# Mutating a nanobody against a metal-binding protein

Target, a metal-binding protein: MSIKRNIAVLAMLFSVSVSATDVEEQQLTVLKDPNCGCCEKWLQALPDSFSVSVQHPNNLTQRKRDSGISAEVQSCHTAISSNGYVFEGHVPPTLVSHYLAGKKSENGIGLTVPGMPVGSVGMEMGTRFQPYTVYEIKKDGSITPYKQIASLEQQQALSNGGL

Starting nanobody, numbered sequentially along the chain: QWQLVESGGGLVQAGGSLRLSCTASGFTGSIFLAGWYRQTAGNEREWVAFILSSGSATYADSVKGRFTISRDNAKNTVYLQMNSLKPEDTAVYYCATHLSFRFGILSWGQGTPVTVSS

Structure prediction before any mutation:
């Protein structure tokens, strides 16, 4: 007495492919030496809206030059956006976002903070602060002033709409 | 001790020309980015021109086509040739540089006054 029942289970799982609305996400590739502490602090200051990928090139200085950043305006790290804009060194993250959102000169390719000014983002040393200039980099490698950062208070105010 | 020394300022008639110089001395490094700013009484310093060690130059719109920045890297000297001068070019002109030993910070000269009379 053995009844074999073949149950054909017709599993019509309609996978509703919910097309996530395209999330406008800013992707940065960051070029740095593996042991750069101030570079890591700058990375930690980036807003969560950035998706970051880190690389450790063997010749960081040459990679920067190939990206249009002359040696005399270089710093410790380079961030490169998915559409090819460059951000050299301790550029305030608010200015990275602002520049990507559209305030560029016609031939602008990015921003630089040459060197490592004390008190810049990722270079905080208590209340000590060296005033610095953020420069716009042009396609031909030349630079123009973009923003003067005169104090810690002014730098902090960039996040509160003090652009 | 290092210094930046400007020279070449003075009084000139409208339409005239002046050549400013800025020499960096007293150190063993080089000038990286070099440039000129100017200031009128009661106002902030206004950018005029920048030049990289490669010779790549940029200018403010107000001076483009009239002013030429150049440099002699062997002499650590930067020049500003100012042609077709206008009364609105009247200012104190400041040399501004990134020196190799103070990387990331602008270093300033003492200023050289320029007066353009009508």
């Amino acid at each position: 007495m053995s009844i074999k029942r073949n149950i054909a289970v017709l599993a019509m799982l309609f996978s509703v492919s919910v097309s996530a609305t395209d999330v406008e996400e800013q992707q940065l590739t960051v070029l740095k030496d593996p042991n750069c502490g101030c570079c890591e602090k700058w990375l930690q200051a980036l807003p969560d809206s950035f998706s970051v990928s880190v690389q450790h090139p063997n010749n960081l200085t040459q990679r920067k030059r190939d990206s249009g950043i002359s040696a005399e305006v270089q710093s410790c790290h380079t961030a490169i956006s998915s559409n090819g804009y460059v951000f050299e060194g301790h550029v305030p993250p608010t200015l990275v976002s602002h520049y990507l959102a559209g305030k560029k000169s016609e031939n602008g390719i990015g921003l630089t903070v040459p060197g490592m000014p004390v008190g810049s983002v990722g270079m905080e040393m208590g209340t000590r602060f060296q005033p610095y200039t953020v420069y716009e980099i042009k396609k031909d490698g030349s630079i123009t002033p973009y923003k003067q950062i005169a104090s810690l208070e002014q730098q902090q105010a960039l996040s509160n709409g003090g652009l | 001790q290092w210094q930046l020394v400007e020279s070449g300022g003075g009084l000139v008639q409208a339409g005239g020309s002046l050549r400013l110089s800025c020499t960096a001395s007293g150190f063993t490094g080089s000038i990286f980015l070099a440039g000129w700013y100017r200031q009128t009484a009661g106002n902030e310093r206004e950018w005029v021109a920048f030049i990289l060690s490669s010779g790549s130059a940029t200018y403010a719109d107000s001076v483009k086509g009239r002013f030429t920045i150049s440099r002699d890297n062997a002499k650590n000297t930067v020049y500003l040739q100012m042609n077709s001068l206008k009364p609105e070019d009247t200012a104190v002109y400041y040399c501004a540089t990134h020196l190799s030993f103070r990387f990331g910070i602008l270093s300033w000269g003492q200023g050289t006054p320029v007066t353009v009379s009508s």

The structures described here, like every gain, loss or tie, are computed rather than measured.

## Design 1: Leu33Ile

Leu33Ile, in CDR1, comes out far behind the starting nanobody in the prediction. In the parent, Leu33 lies against target Tyr135 and Ile143 and makes a backbone hydrogen bond to target Glu72. The mutant cannot be placed reliably, so there are no new contacts to inspect. Isoleucine is just as hydrophobic but branches closer to the backbone, which suggests that shape matters here.

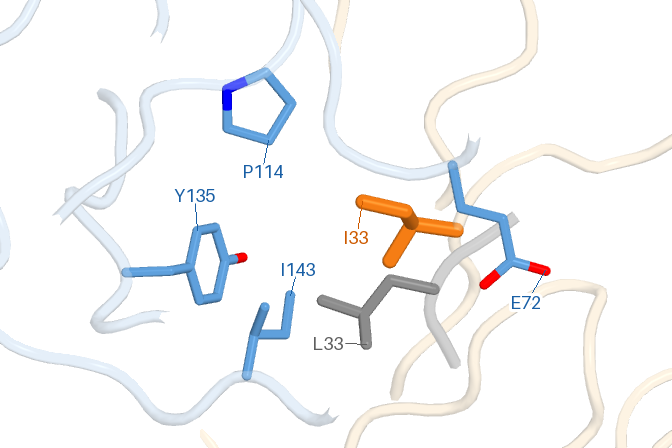
Leu33Ile, with the old side chain in gray, the new one in orange, and target Glu72, Pro114, Tyr135 and Ile143 in blue. In every panel, a dashed line is a polar contact in that particular model; the text goes by what most predictions agree on, which may be fewer bonds.

## Design 2: Thr58Val + His98Ala + Phe103Ser

With Thr58Val + His98Ala + Phe103Ser, the modelled interaction gets much weaker, and no dependable complex emerges. Valine lacks the hydroxyl that CDR2 Thr58 offers to the backbone of target Ile143. In CDR3, alanine cannot reproduce the hydrogen bond from His98 to target Tyr135, and serine removes the ring covering target Glu72, Pro114 and Gly115. Any of these losses could be responsible.

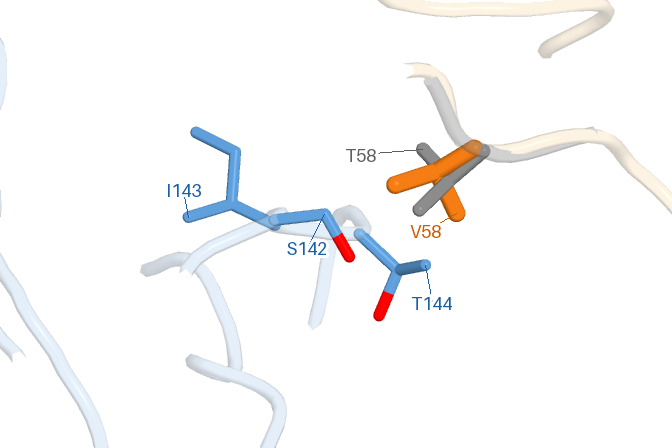
Thr58Val, overlaid on the parent's pose, beside target Ser142, Ile143 and Thr144.

## Design 3: Leu33Pro + Phe50Arg + Leu52Ala

Leu33Pro + Phe50Arg + Leu52Ala is expected to be a far weaker binder, and its position on the target is uncertain. Proline constrains the CDR1 backbone where it bonded to target Glu72. In CDR2, arginine brings a charge to where Phe50 met target Tyr135, Thr144 and Pro145, while alanine shortens a side chain that reached Glu72. All are plausible costs, but they cannot be separated.

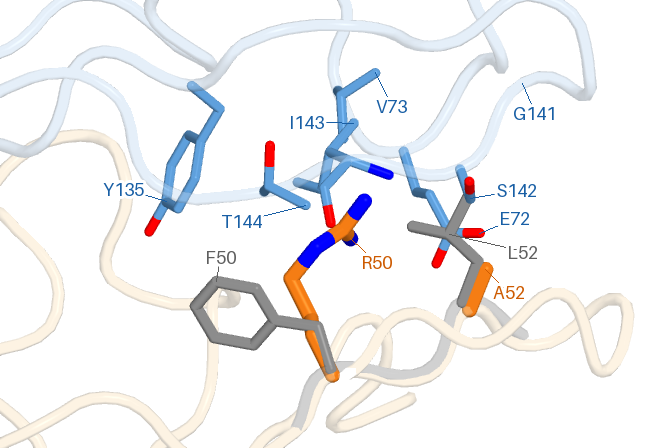
Phe50Arg + Leu52Ala, superimposed on the parent's pose, with target residues including Glu72, Tyr135, Ile143 and Thr144.

## Design 4: Thr58Ser

Thr58Ser, in CDR2, comes out far ahead in the prediction and becomes the parent. Serine keeps the hydrogen bond to the backbone of target Ile143 and gives up threonine's contact with target Thr144. The chemical difference is a single methyl group. Perhaps that methyl crowds the target strand, and removing it lets the hydroxyl settle more comfortably, though the contacts alone do not explain so large a gain.

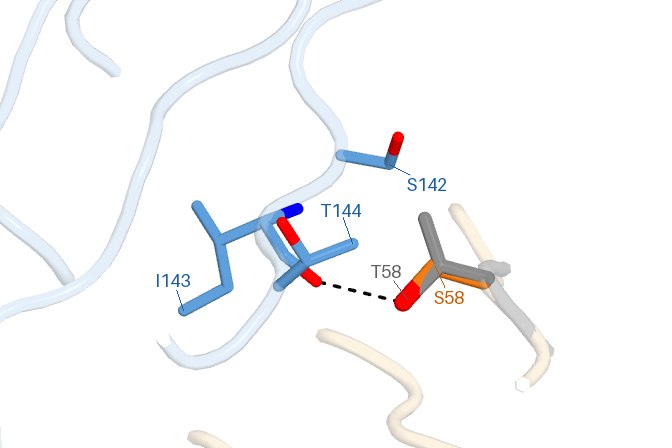
Thr58Ser alongside target Ser142, Ile143 and Thr144.

## Design 5: Leu33Ile + Gly104Arg + Ile105Leu

Adding Leu33Ile + Gly104Arg + Ile105Leu makes the modelled interaction much weaker and leaves the binding geometry unresolved. In the parent's CDR3, Gly104 grazes target Pro114 and Pro117, where arginine may not fit, and Ile105 rests against target Pro117 and Gln130. Leu33Ile was already very costly alone, however, so this result says little about the CDR3 mutations.

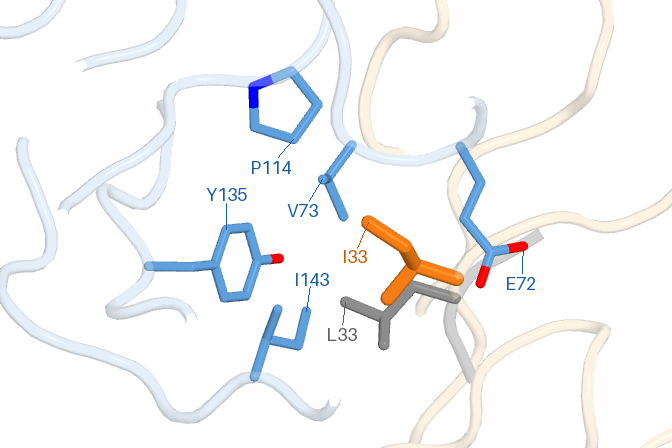
Leu33Ile among target Glu72, Val73, Pro114, Tyr135 and Ile143.

## Design 6: Phe32Leu + Ser56Lys + Arg102Phe

Phe32Leu + Ser56Lys + Arg102Phe is expected to be a stronger binder, and these mutations join Thr58Ser in the parent. In CDR1, Leu32 preserves the contact with target Glu72. In CDR2, Ser56 only skimmed the surface, whereas Lys56 lies along target Asp140 and Ser142, bringing a positive charge near an acid. CDR3 position 102 has no persistent contact before or after. The lysine is the most visible explanation, but it is not tested separately.

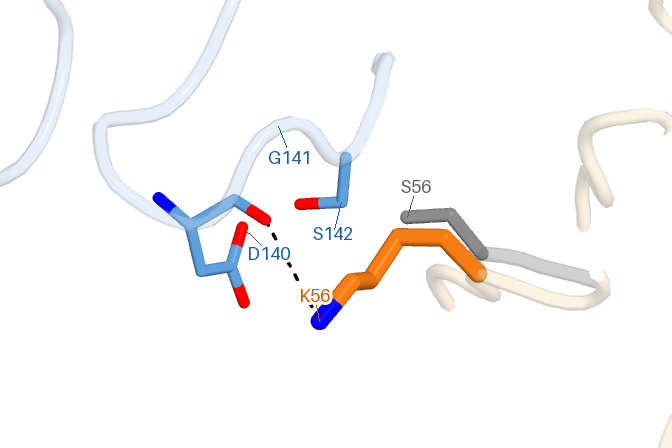
Ser56Lys next to target Asp140, Gly141 and Ser142.

## Design 7: Leu52Arg + Lys56Asn + Ser58Thr

The CDR2 combination Leu52Arg + Lys56Asn + Ser58Thr falls far behind the new parent in the prediction, with no trustworthy placement. Arginine replaces a leucine nestled against target Glu72 and Ile143, and asparagine removes the positive charge near target Asp140. Ser58Thr also undoes the very favorable mutation of design 4, which probably accounts for some of the loss.

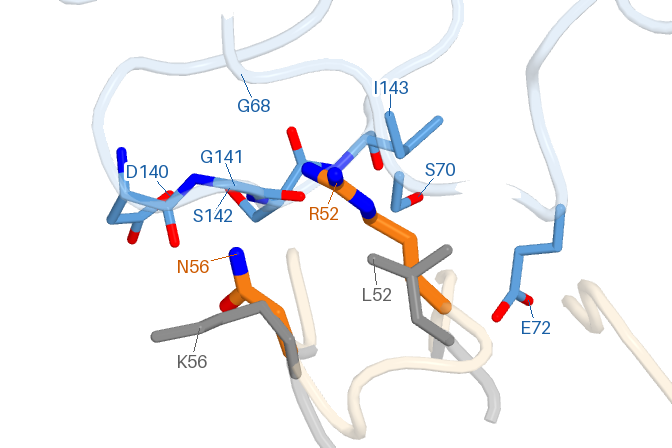
Leu52Arg + Lys56Asn, laid onto the parent's pose, near target Ser70, Glu72, Asp140, Ser142 and Ile143.

## Design 8: Ser58Tyr + His98Trp + Gly104Leu

A much weaker binder is expected from Ser58Tyr + His98Trp + Gly104Leu, which finds no convincing seat on the target. Every mutation adds bulk. Larger rings replace the binder's hydrogen-bonding partners for target Ile143 and Tyr135, and leucine replaces a glycine lying close to the target loop from Pro114 to Pro117. Crowding is a reasonable inference, though it cannot be assigned to one position.

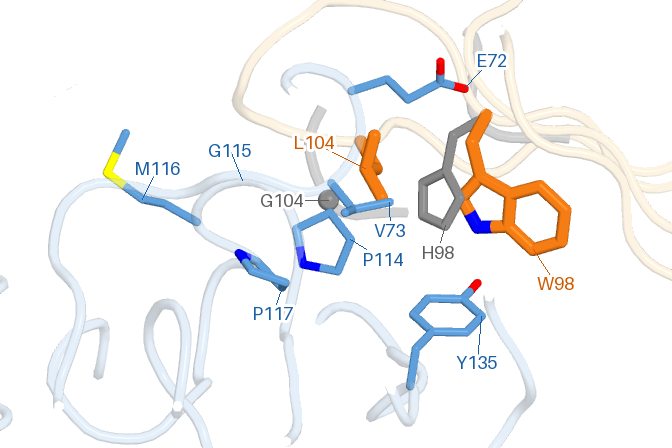
His98Trp + Gly104Leu, overlaid on the parent's pose, with target Glu72, Tyr135 and Pro114 through Pro117.

## Design 9: Phe50Ile

The modelled interaction gets weaker with Phe50Ile, in CDR2. Isoleucine retains the ring's contacts with target Tyr135 and Pro145 and adds Ile143 and Thr144, while binder Lys56 and Leu106 pick up target Gly141 and Tyr132, respectively. However, binder Leu33 loses its backbone hydrogen bond to target Glu72, and binder Ile105 leaves target Gln130. The flat ring may hold the nanobody in an orientation that matters more than the added contacts.

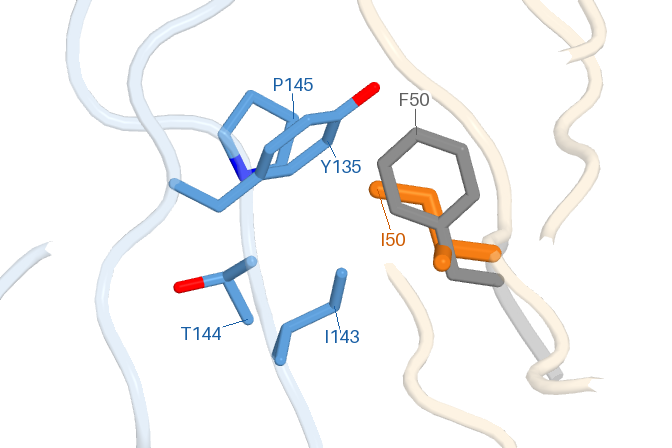
Phe50Ile facing target Tyr135, Ile143, Thr144 and Pro145.

## Design 10: Leu106Gln

Leu106Gln, in CDR3, comes out behind in the prediction. Leucine only brushes target Thr133 and Tyr135, whereas the glutamine amide hydrogen-bonds to both. CDR2 also gains contacts, with Phe50 reaching target Ile143, Ser53 pressing against target Glu72, and Ser54 making a backbone hydrogen bond to that glutamate. Meanwhile, binder Leu33 loses its own bond to Glu72. The new bonds may not repay this rearrangement and the cost of stripping water from an amide.

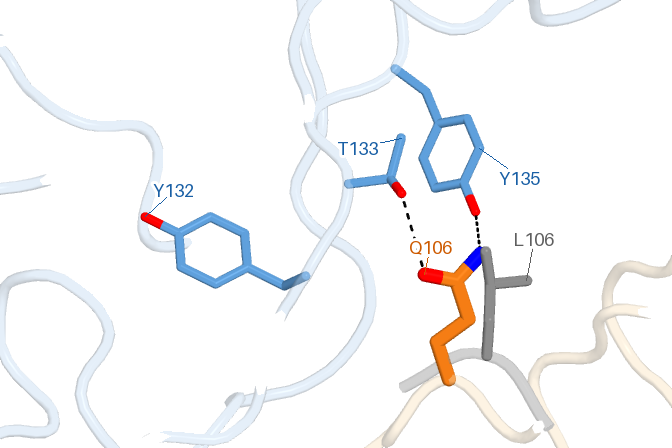
Leu106Gln beside target Tyr132, Thr133 and Tyr135.

## Design 11: Leu52His + Ile105Leu + Leu106Ala

With Leu52His + Ile105Leu + Leu106Ala, the nanobody is expected to be a much weaker binder, and its orientation is undetermined. Histidine puts a polar ring where Leu52 met target Glu72 and Ile143. The CDR3 mutations reshape the side chain touching target Gln130 and trim the one near Thr133 and Tyr135. Replacing Leu52 again accompanies a large loss, though always alongside other mutations.

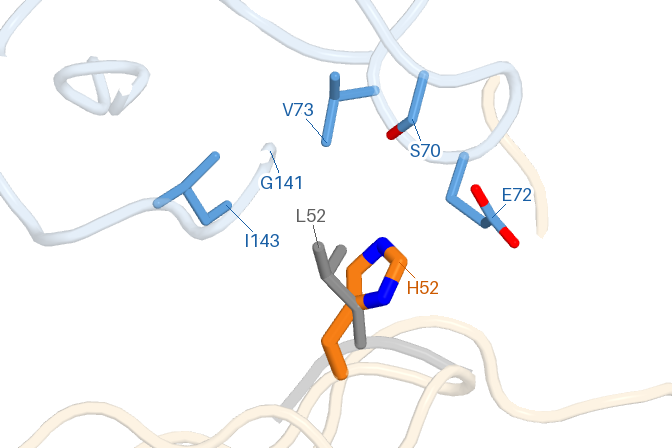
Leu52His with target Ser70, Glu72, Val73, Gly141 and Ile143.

## Design 12: Lys56Arg

Lys56Arg comes out about level in the prediction, so the parent keeps lysine. Arginine maintains the contacts with target Asp140 and Ser142, extends to Gly141, and hydrogen-bonds to the Asp140 backbone. These additions bring no evident benefit, suggesting that either long, positively charged side chain suits this part of CDR2.

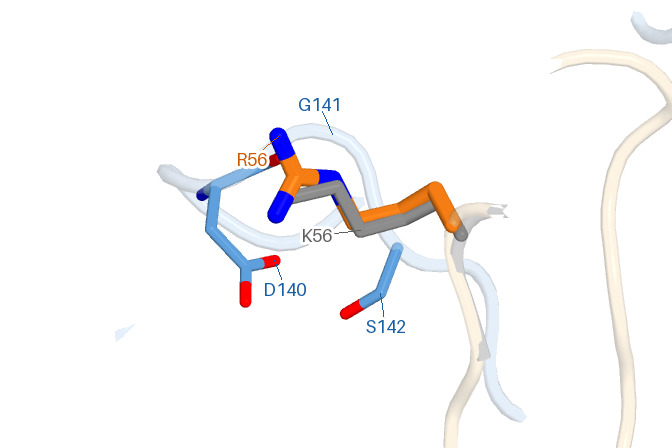
Lys56Arg alongside target Asp140, Gly141 and Ser142.

## Design 13: Phe102Pro + Ile105Gln + Leu106Glu

In CDR3, Phe102Pro + Ile105Gln + Leu106Glu weakens the modelled interaction. Position 102 still makes no lasting contact, Gln105 only grazes target Gln130, and Glu106 hydrogen-bonds to the backbone and side chain of target Thr133. The rearrangement of design 10 returns, with CDR2 gaining contacts as binder Leu33 loses its bond to target Glu72. Again, new polar contacts seem insufficient to offset what is lost.

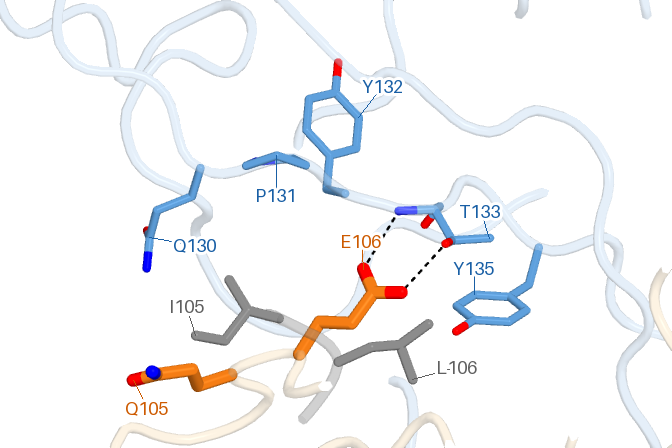
Ile105Gln + Leu106Glu near target Gln130, Pro131, Tyr132, Thr133 and Tyr135.

## Design 14: Ala57Tyr + Gly104Phe + Ile105Phe

The prediction puts Ala57Tyr + Gly104Phe + Ile105Phe behind the parent. In CDR2, Tyr57 hardly reaches target Ser142, much like alanine. In CDR3, Phe104 settles against target Gly115 and Phe105 keeps the contact with target Gln130. CDR2 gains the same contacts as in design 10, and binder Leu33 again loses its bond to target Glu72. The rings can apparently be accommodated, but perhaps only by shifting the nanobody.

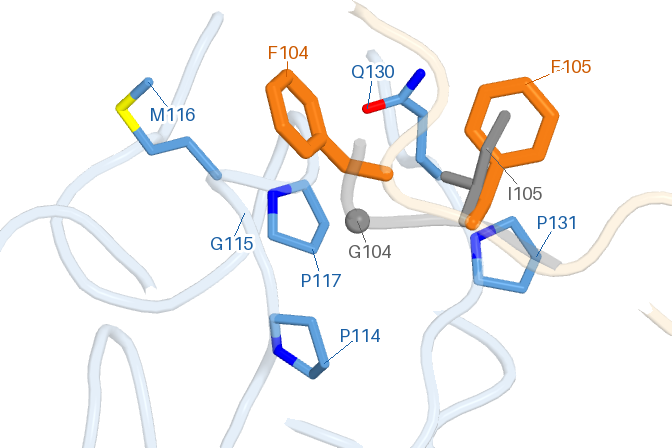
Gly104Phe + Ile105Phe with target Pro114 through Pro117, Gln130 and Pro131.

## Design 15: Phe50Leu + Ser58Asn + Phe103Leu

Phe50Leu + Ser58Asn + Phe103Leu is expected to be a far weaker binder. Locally, the contacts look reasonable. Binder Leu50 meets target Tyr135 and Ile143 but leaves Pro145, and binder Leu103 stays against target Gly115. Binder Asn58 keeps the bond to the target Ile143 backbone, bonds to Ser142 and touches Thr144. The likelier problem lies in CDR1, where Leu33 loses its hold on target Glu72, Tyr135 and Ile143.

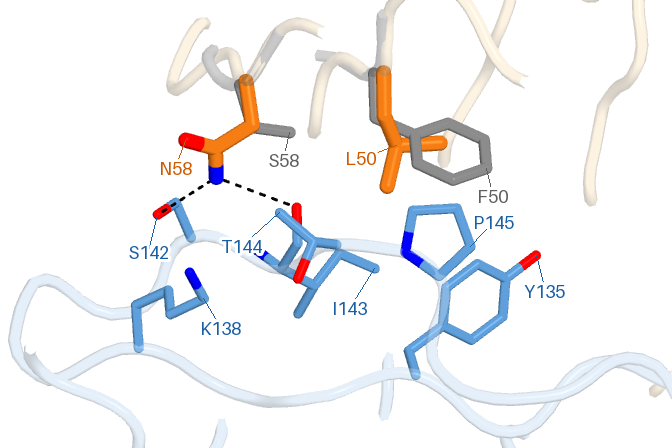
Phe50Leu + Ser58Asn facing target Tyr135, Lys138 and Ser142 through Pro145.

## Design 16: Leu33Asn + Ser54His + Ser58Leu

With Leu33Asn + Ser54His + Ser58Leu, the modelled interaction becomes far weaker and no clear binding mode remains. Asparagine puts a polar amide where Leu33 covered target Tyr135 and Ile143, and leucine removes the hydroxyl that bonded to the Ile143 backbone. Histidine enlarges a CDR2 residue at the fringe of target Glu72. Earlier results make binder positions 33 and 58 the main suspects.

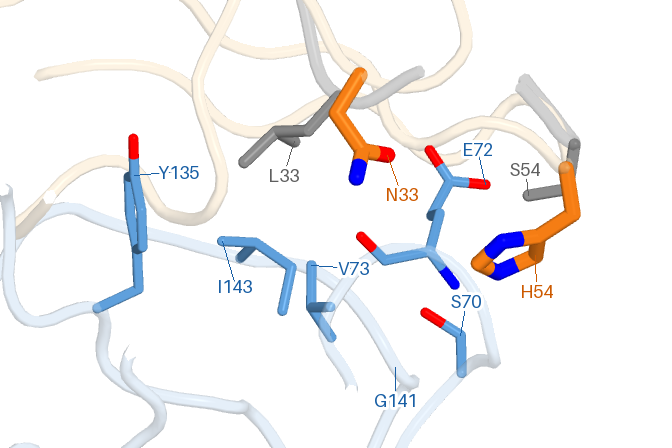
Leu33Asn + Ser54His, superimposed on the parent's pose, near target Ser70, Glu72, Tyr135 and Ile143.

## Design 17: Leu32Phe + Ser53Met + Leu106Tyr

Leu32Phe + Ser53Met + Leu106Tyr lands far behind in the prediction. Binder Phe32 does not maintain leucine's contact with target Glu72, and Met53 keeps its backbone bond to that glutamate but loses the one from serine's hydroxyl. Binder Tyr106 only skims target Tyr135. Elsewhere in the binder, Phe50 gains target Ile143, but Leu33 loses its bond to Glu72 and Ile105 leaves target Gln130. A loosened grip around Glu72 is a plausible cause.

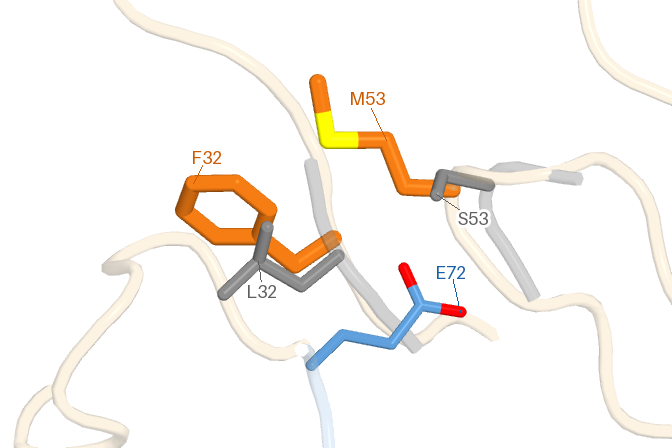
Leu32Phe + Ser53Met around target Glu72.

## What the target wants from a binder

The best design is design 6, which carries Phe32Leu + Ser56Lys + Thr58Ser + Arg102Phe. It is expected to be a much stronger binder than the starting nanobody, and its interface is predicted with confidence.

Final sequence: QWQLVESGGGLVQAGGSLRLSCTASGFTGSILLAGWYRQTAGNEREWVAFILSSGKASYADSVKGRFTISRDNAKNTVYLQMNSLKPEDTAVYYCATHLSFFFGILSWGQGTPVTVSS

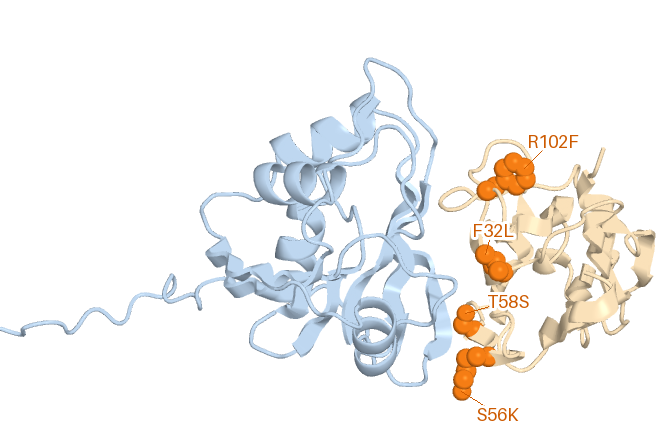
The final complex, with the target in pale blue, the nanobody in pale orange, and side chains that differ from the start as orange spheres.

The predictions favor a closely fitted hydrophobic surface over the target strands bearing Tyr135 and Ile143 through Pro145. Binder Leu33, Phe50, Leu52 and framework Trp47 supply it, with His98 hydrogen-bonding to target Tyr135. Single mutations support leucine at 33 and phenylalanine at 50 over isoleucine. Leu52 and His98 change only in combinations, and Trp47 is never varied.

Around this core, they favor a small hydroxyl side chain at binder position 58, facing the target Ile143 backbone, and lysine or arginine at 56, near target Asp140. Target Glu72 is held by binder Ser53 and the Leu33 backbone, flanked by Leu32 and Leu52. In CDR3, the favored design keeps hydrophobic Phe103 and Ile105 against target Gly115 and Gln130, with glycine between them.

The predictions argue against even an extra methyl at binder position 58 and, less directly, against bulk at 104. They also discourage adding contacts for their own sake, since the designs with new hydrogen bonds from position 106 fall behind. So does every design seen to lose the backbone bond from binder Leu33 to target Glu72, which makes that bond a useful sign of the geometry the predictions favor.